A binder for this site has to cover greasy side chains while accommodating the charged and polar groups that sit right beside them. The target is the J domain of bovine DnaJ homolog subfamily C member 12, and the starting design is a 91-residue minibinder. Every structure and every verdict on binding here comes from computation, with no experimental measurement behind it.

Target sequence: DYYTLLGCDELSSVEQILAEFKVRALECHPDKHPENSKAVETFQKLQKAKDILTNEASRARYDHWR

Starting design: NNPNGPPTPEEEKHLAEIERILPILIEMFMKDEAEKLTPEVAKELLELARKLDPSANVDEVLKNAGPELALFIIIVIFPSIISEMRERRAQ

Folding the sequences together gives this model.
Amino acid sequence: DYYTLLGCDELSSVEQILAEFKVRALECHPDKHPENSKAVETFQKLQKAKDILTNEASRARYDHWR
Amino acid sequence: NNPNGPPTPEEEKHLAEIERILPILIEMFMKDEAEKLTPEVAKELLELARKLDPSANVDEVLKNAGPELALFIIIVIFPSIISEMRERRAQ
Repeated sequence: DYYTLLGCDELSSVEQILAEFKVRALECHPDKHPENSKAVETFQKLQKAKDILTNEASRARYDHWR
Repeated sequence: NNPNGPPTPEEEKHLAEIERILPILIEMFMKDEAEKLTPEVAKELLELARKLDPSANVDEVLKNAGPELALFIIIVIFPSIISEMRERRAQ
């Protein structure tokens, strides 16, 4: 669930969702070899959730079908 | 004794560049300005990192990365390099 991944809910504003994305992205522990770490995988999951939930049309579709 | 010794003058020059640039990149990320990071600049920043850490090989990941992912990767790498160089300096 995209909301759970970002620590947000259906009442969260776009501004709140963006803020949570940035905090959670930078909380990924650094690794010298990001190509071999879950940090990039985690970032891409957070980015997808943020992209869906910060666009009005895609968020409405997600909320409808979840 | 540490067989690697303290950072060389050339390594200190590159470290200073990284230390100056990192807070700018973090601010870019926090302000949603990742689009300002062109692929050319991202490559230059990675090349700078490799001068201090040859194992910082992320060419495959950056090949198709958009600017937000590229910026994130560089922000992950730079603090690790800074920490290692500061450790060598302190020895």

At the outset, binder Phe29 rests on target Phe21, Lys22, Ala25, Leu26 and Phe43. The binder's fourth helix brings Glu68, Leu69 and Phe72 against target Phe43, and its Val58, Val61 and Val76 meet the target loop running from Cys28 to Glu35. Each step mutates the parent sequence, meaning the best design so far, and is judged against it.

The first step pairs D53A with I73M, and the variant shows essentially unchanged predicted binding. Binder position 53, in a loop, gives up its salt bridge to target Lys32, while Met73 in the fourth helix packs on target Val40, which isoleucine only grazed. Either the changes offset each other or neither matters much. The parent sequence stays.

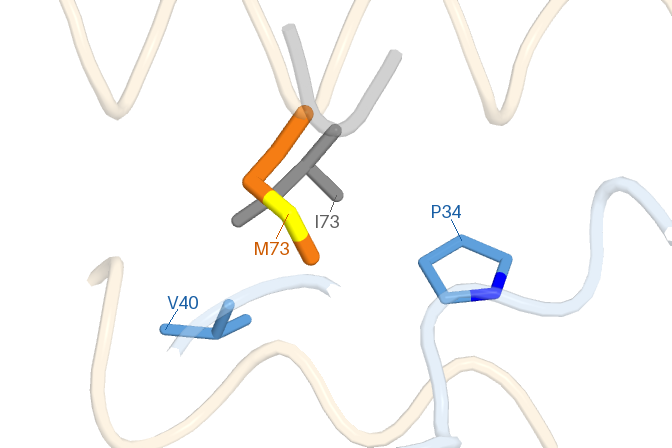
I73M beside target Pro34 and Val40, with the old side chain in gray, the new one in orange and target residues in blue. In every panel, a dashed line is a polar contact in that particular model; the text goes by what most predictions agree on, which may be fewer bonds.

With F29M and E68F together, the binder's modelled hold on the target is far weaker. No reliable bound arrangement emerges. The pair removes the first helix's aromatic ring along with binder Glu68's hydrogen bond to target Gln47 and salt bridge to Lys50, so the blame cannot be divided. Both mutations are dropped.

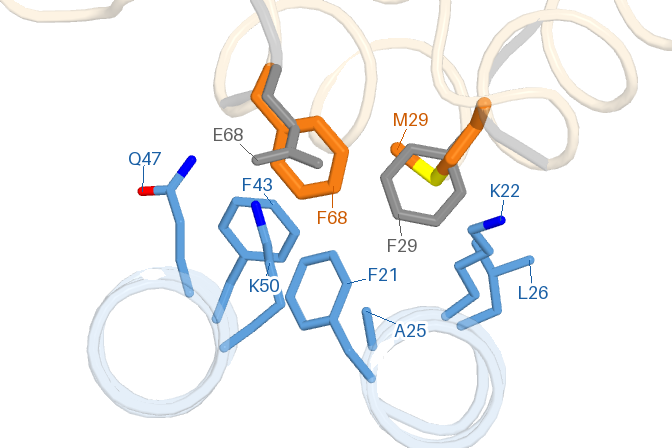
F29M and E68F laid onto the earlier design's pose, with target Phe21, Lys22, Ala25, Leu26, Phe43, Gln47 and Lys50.

Relative to the parent sequence, S80G gives a roughly equivalent predicted binder. Ser80, in the binder's fourth helix, only brushes target Lys32, and glycine makes no lasting contact. There seems to be little to lose here, and the serine stays.

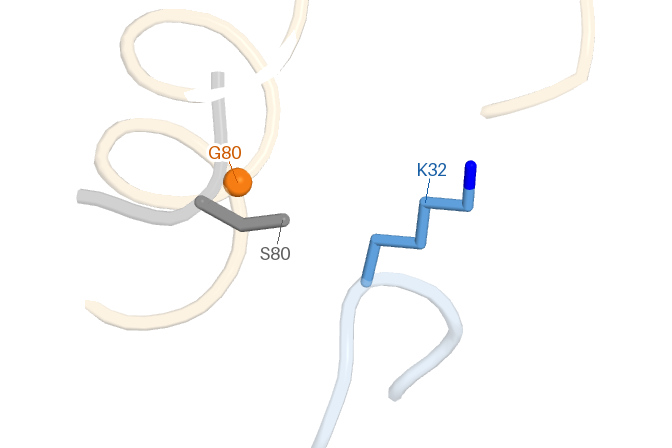
S80G with target Lys32.

V61Y comes out near parity in predicted affinity. In the binder's third helix, valine packs on target Glu35. Tyrosine also reaches Pro34 and Val40, and hydrogen-bonds to the backbone of Pro34 and Glu35. The extra contacts bring no clear benefit, and the mutation is not kept.

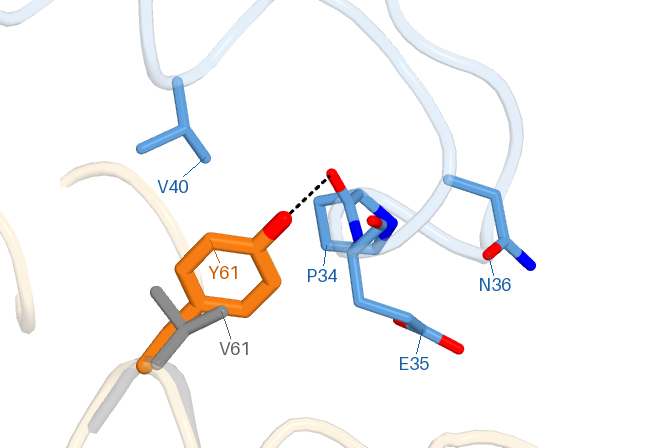
V61Y with target Pro34, Glu35, Asn36 and Val40.

The V58N variant shows far poorer predicted binding. Val58, in a binder loop, lies against target Pro34, and with asparagine there the complex has no dependable pose. A proline ring offers an amide no hydrogen-bonding partner, so this spot probably prefers a nonpolar side chain. Valine remains.

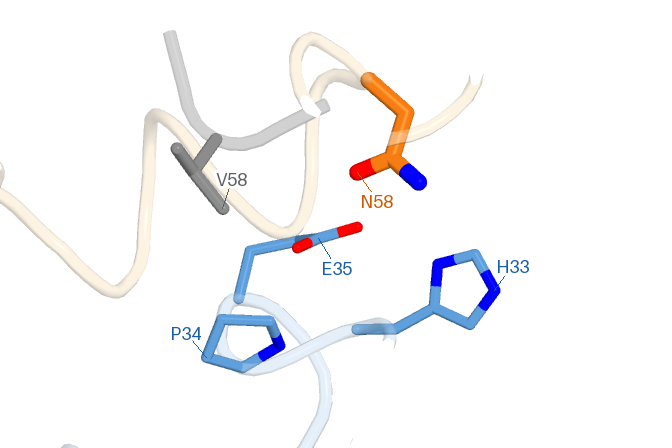
V58N laid onto the earlier design's pose, with target His33, Pro34 and Glu35.

In the F29M and M30W variant, the computed hold on the target is much weaker. Binder Met30 had packed on target Lys22 and made a backbone hydrogen bond to it, but the variant cannot be placed with confidence. Since Phe29 changes too, this says little about tryptophan itself. Neither mutation is kept.

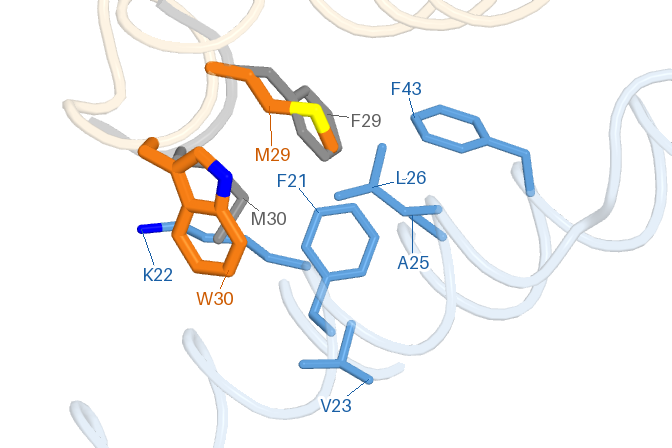
F29M and M30W with target Phe21, Lys22, Val23, Ala25, Leu26 and Phe43.

F29L alone makes the design a far poorer predicted binder than the parent sequence. Again there is no trustworthy pose, and this time the cause is isolated. Leucine is hydrophobic, but it probably cannot fill the space among target Phe21, Leu26 and Phe43 as a broad, flat ring does. The binder keeps Phe29.

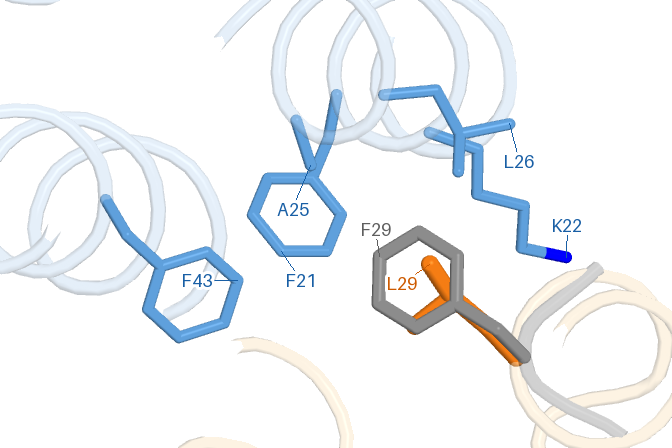
F29L with target Phe21, Lys22, Ala25, Leu26 and Phe43.

D32E leaves predicted affinity about level. This binder loop residue keeps its salt bridge to target Lys22, and the longer glutamate adds packing on that lysine and on Leu18. Either acid appears to serve, and the aspartate is retained.

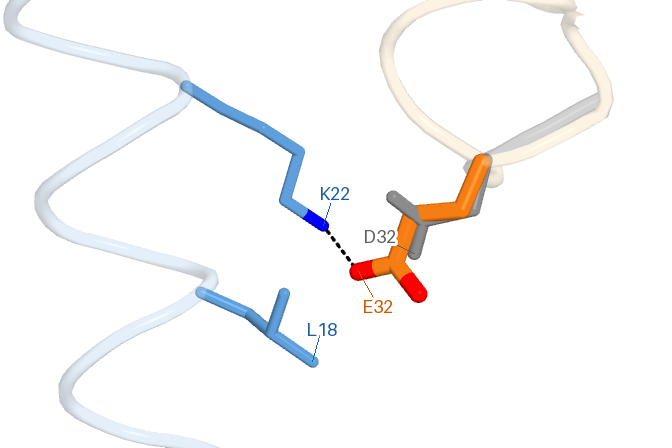
D32E with target Leu18 and Lys22.

The P79R variant shows better predicted binding. Pro79, in the binder's fourth helix, has no steady contact, whereas arginine packs on target Pro30 and hydrogen-bonds to the backbone of Leu26 and Cys28. The pose shifts, with binder Met30 gaining target Leu26 and binder Phe72 leaving Cys28. The benefit may come from the new reach or from relieving a helix of proline, which lacks a backbone NH. P79R joins the parent sequence.

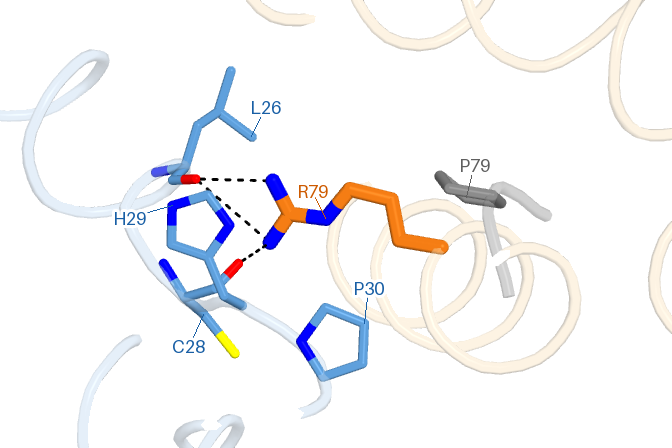
P79R with target Leu26, Cys28, His29 and Pro30.

With K13A and V76I, the modelled hold on the target is stronger. Binder position 13, in the first helix, has no steady target contact either way. In the shifted pose Val76 only skims target Asn36, while the larger isoleucine packs on Pro34. Binder Leu69 also picks up target Gln44, and binder Phe72 picks up Ala25. A snugger nonpolar fit is plausible, though neither mutation is tested alone. Both are carried forward.

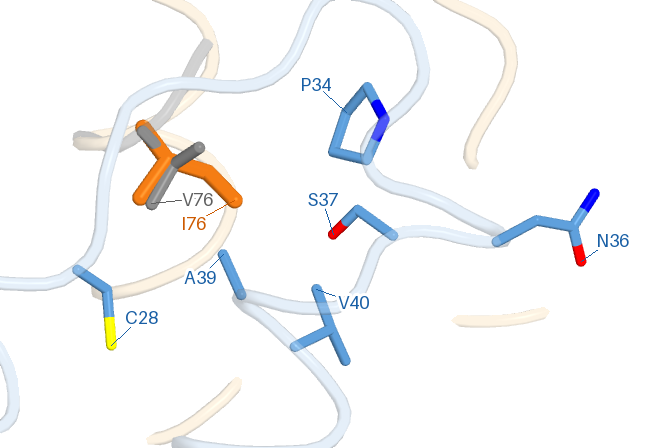
V76I with target Cys28, Pro34, Asn36, Ser37, Ala39 and Val40.

L69Q with S80G yields a predicted binder about as good as the parent sequence. Binder Gln69 still packs on target Phe43 but loses Gln44, and position 80 remains at the fringe of the target loop. Binder Asp53 regains its salt bridge to target Lys32. Position 69 evidently can accept a polar side chain, but the pair is not adopted.

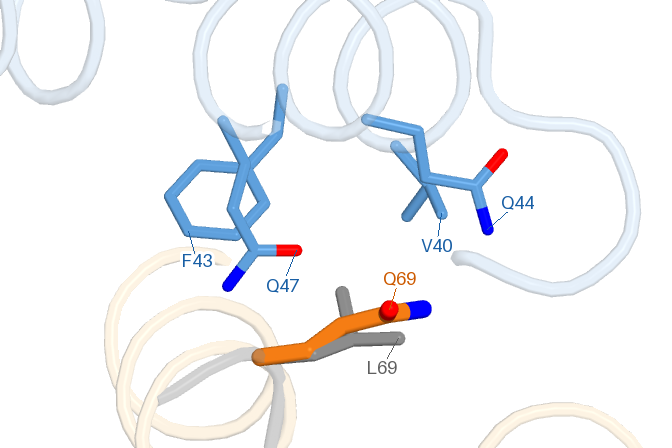
L69Q with target Val40, Phe43, Gln44 and Gln47.

E68Q with E84N brings a loss in predicted affinity. Binder Gln68 preserves the packing on target Phe21 and Phe43 and the hydrogen bond to Gln47, but forms no salt bridge to Lys50. Farther along the helix, Asn84 loses both the packing and the salt bridge with target Lys32. Neutralizing position 68 also removes a like-charge encounter with target Asp51, yet the lost charge pairs seem to matter more. Both glutamates stay.

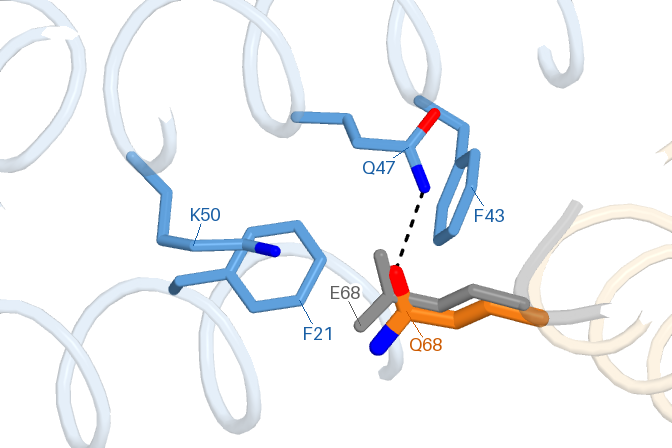
E68Q with target Phe21, Phe43, Gln47 and Lys50.

The E68Y and E84Q variant shows much poorer predicted binding. Both salt bridges vanish again, and binder Tyr68 touches only target Phe21, giving up Phe43 and Gln47. Binder Phe29 loses target Phe21, and binder Phe72 loses Ala25. The bulky ring may be unsettling its neighbors, although its effect cannot be separated from that of Gln84. The pair is discarded.

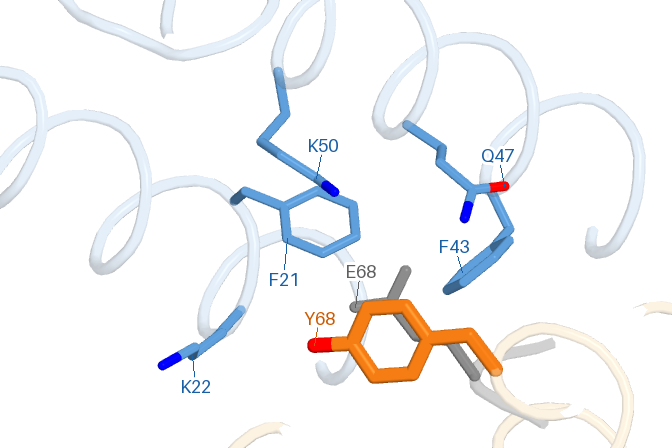
E68Y with target Phe21, Lys22, Phe43, Gln47 and Lys50.

In the F29E and L69Q variant, the predicted hold is far weaker, and no convincing complex forms. L69Q was tolerated alongside S80G, so suspicion falls on binder Glu29. It removes the ring and would put a carboxylate against the target's hydrophobic patch, where shedding water is costly. The parent sequence stands.

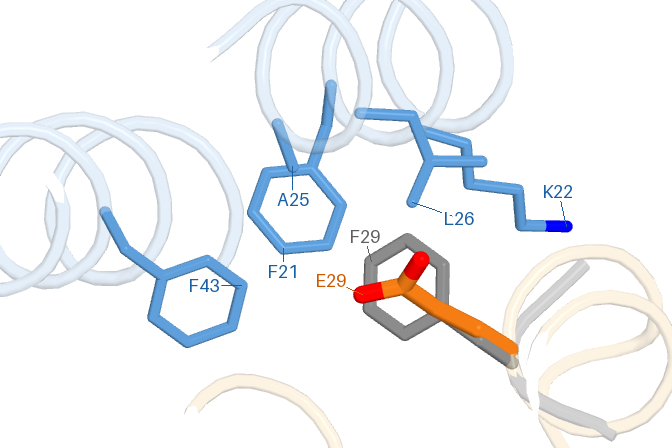
F29E laid onto the earlier design's pose, with target Phe21, Lys22, Ala25, Leu26 and Phe43.

Relative to the parent sequence, I18A with V58A makes a better predicted binder. Position 18, in the binder's first helix, has no steady target contact before or after. Val58 by now packs on target Glu35, and alanine sits on Pro34 instead. Binder Asp53 forms its salt bridge to target Lys32, binder Ser55 makes a backbone hydrogen bond to target His33, and binder Ile76 packs on target Pro30. A small nonpolar residue may let the two loops settle together, which would fit the asparagine result, but I18A could contribute indirectly. Both mutations are carried forward.

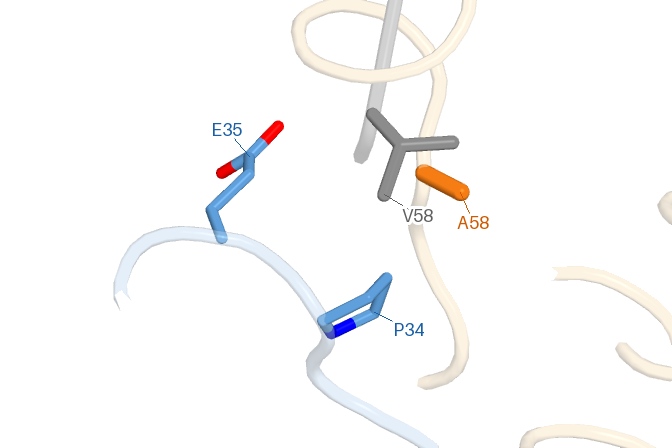
V58A with target Pro34 and Glu35.

I76K causes a large loss in predicted affinity. Binder Ile76 packs on target Pro30 and shares a backbone-to-backbone hydrogen bond with Asp31. Lysine trades these for packing on Cys28 and Pro34 and a hydrogen bond to the His29 backbone, while binder Met30, Val61 and Phe72 each lose a partner. A long, charged side chain probably fits poorly where valine and isoleucine nestle against the loop. Isoleucine stays.

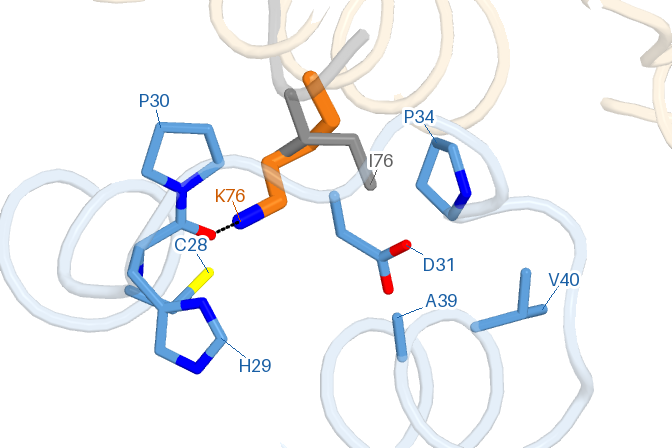
I76K with target Cys28, His29, Pro30, Asp31, Pro34, Ala39 and Val40.

The F72V variant shows far poorer predicted binding. Binder Phe72 spans target Ala25, Cys28, Ala39 and Phe43, but valine reaches only Phe43, and binder Phe29 loses its own contact with that ring. New contacts elsewhere do not compensate. The small target side chains apparently leave a hollow that takes a large residue to fill, and Phe72 is kept.

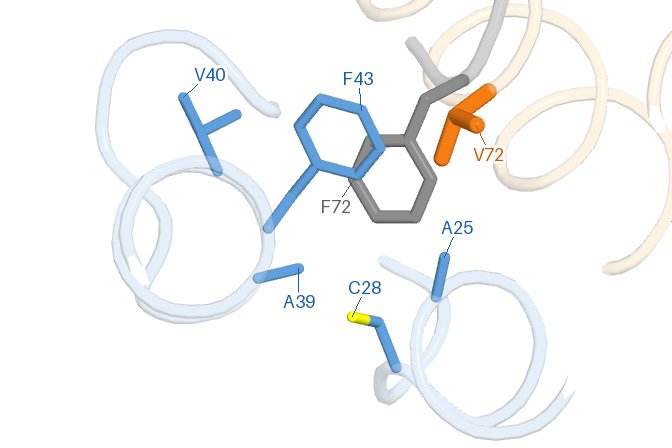
F72V with target Ala25, Cys28, Ala39, Val40 and Phe43.

In the R79Q variant, the modelled hold on the target is about the same. Binder Gln79 still packs on target Pro30 but lacks arginine's hydrogen bonds to the Leu26 and Cys28 backbone. This suggests that the earlier gain owes more to covering Pro30, or to removing the binder's proline, than to those bonds. Arginine remains.

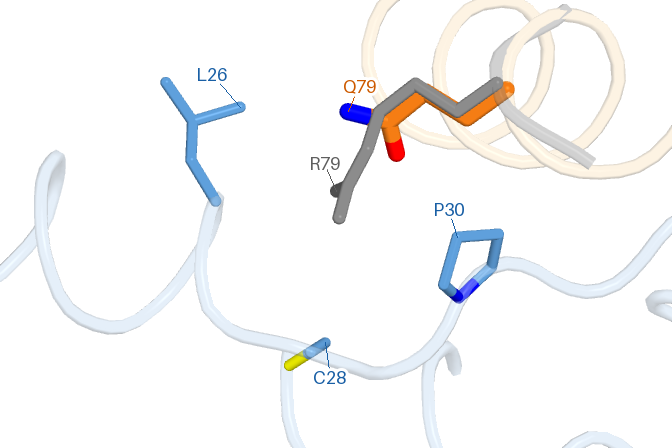
R79Q with target Leu26, Cys28 and Pro30.

The best design overall carries K13A, I18A, V58A, V76I and P79R. It is predicted to bind far better than the start, with a confidently modelled interface.

Final design: NNPNGPPTPEEEAHLAEAERILPILIEMFMKDEAEKLTPEVAKELLELARKLDPSANADEVLKNAGPELALFIIIIIFRSIISEMRERRAQ

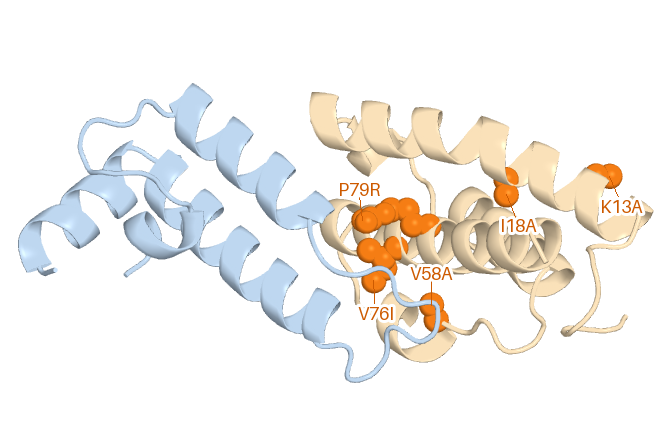
The whole final complex, with the target in pale blue, the binder in pale orange and side chains that differ from the start as orange spheres.

The predictions favor a binder built on two aromatic anchors, Phe29 against target Phe21, Ala25, Leu26 and Phe43, and Phe72 across target Ala25, Cys28, Ala39 and Phe43. Shrinking either to an aliphatic side chain is computed to be very costly. Around this core they favor acids facing the target's lysines, with binder Glu68 at Lys50 and Glu84 at Lys32, though these two are only ever changed alongside another mutation. Either aspartate or glutamate serves at binder position 32, opposite target Lys22.

Along the target's loop, the predictions favor nonpolar side chains against Pro30 and Pro34: a small one such as alanine at binder position 58 and a branched one such as isoleucine at 76. Binder position 79 does well with arginine or glutamine lying over Pro30, while positions 61, 69 and 80 look more forgiving. The changes to avoid are losing either aromatic ring, neutralizing both glutamates, and placing asparagine at 58 or lysine at 76.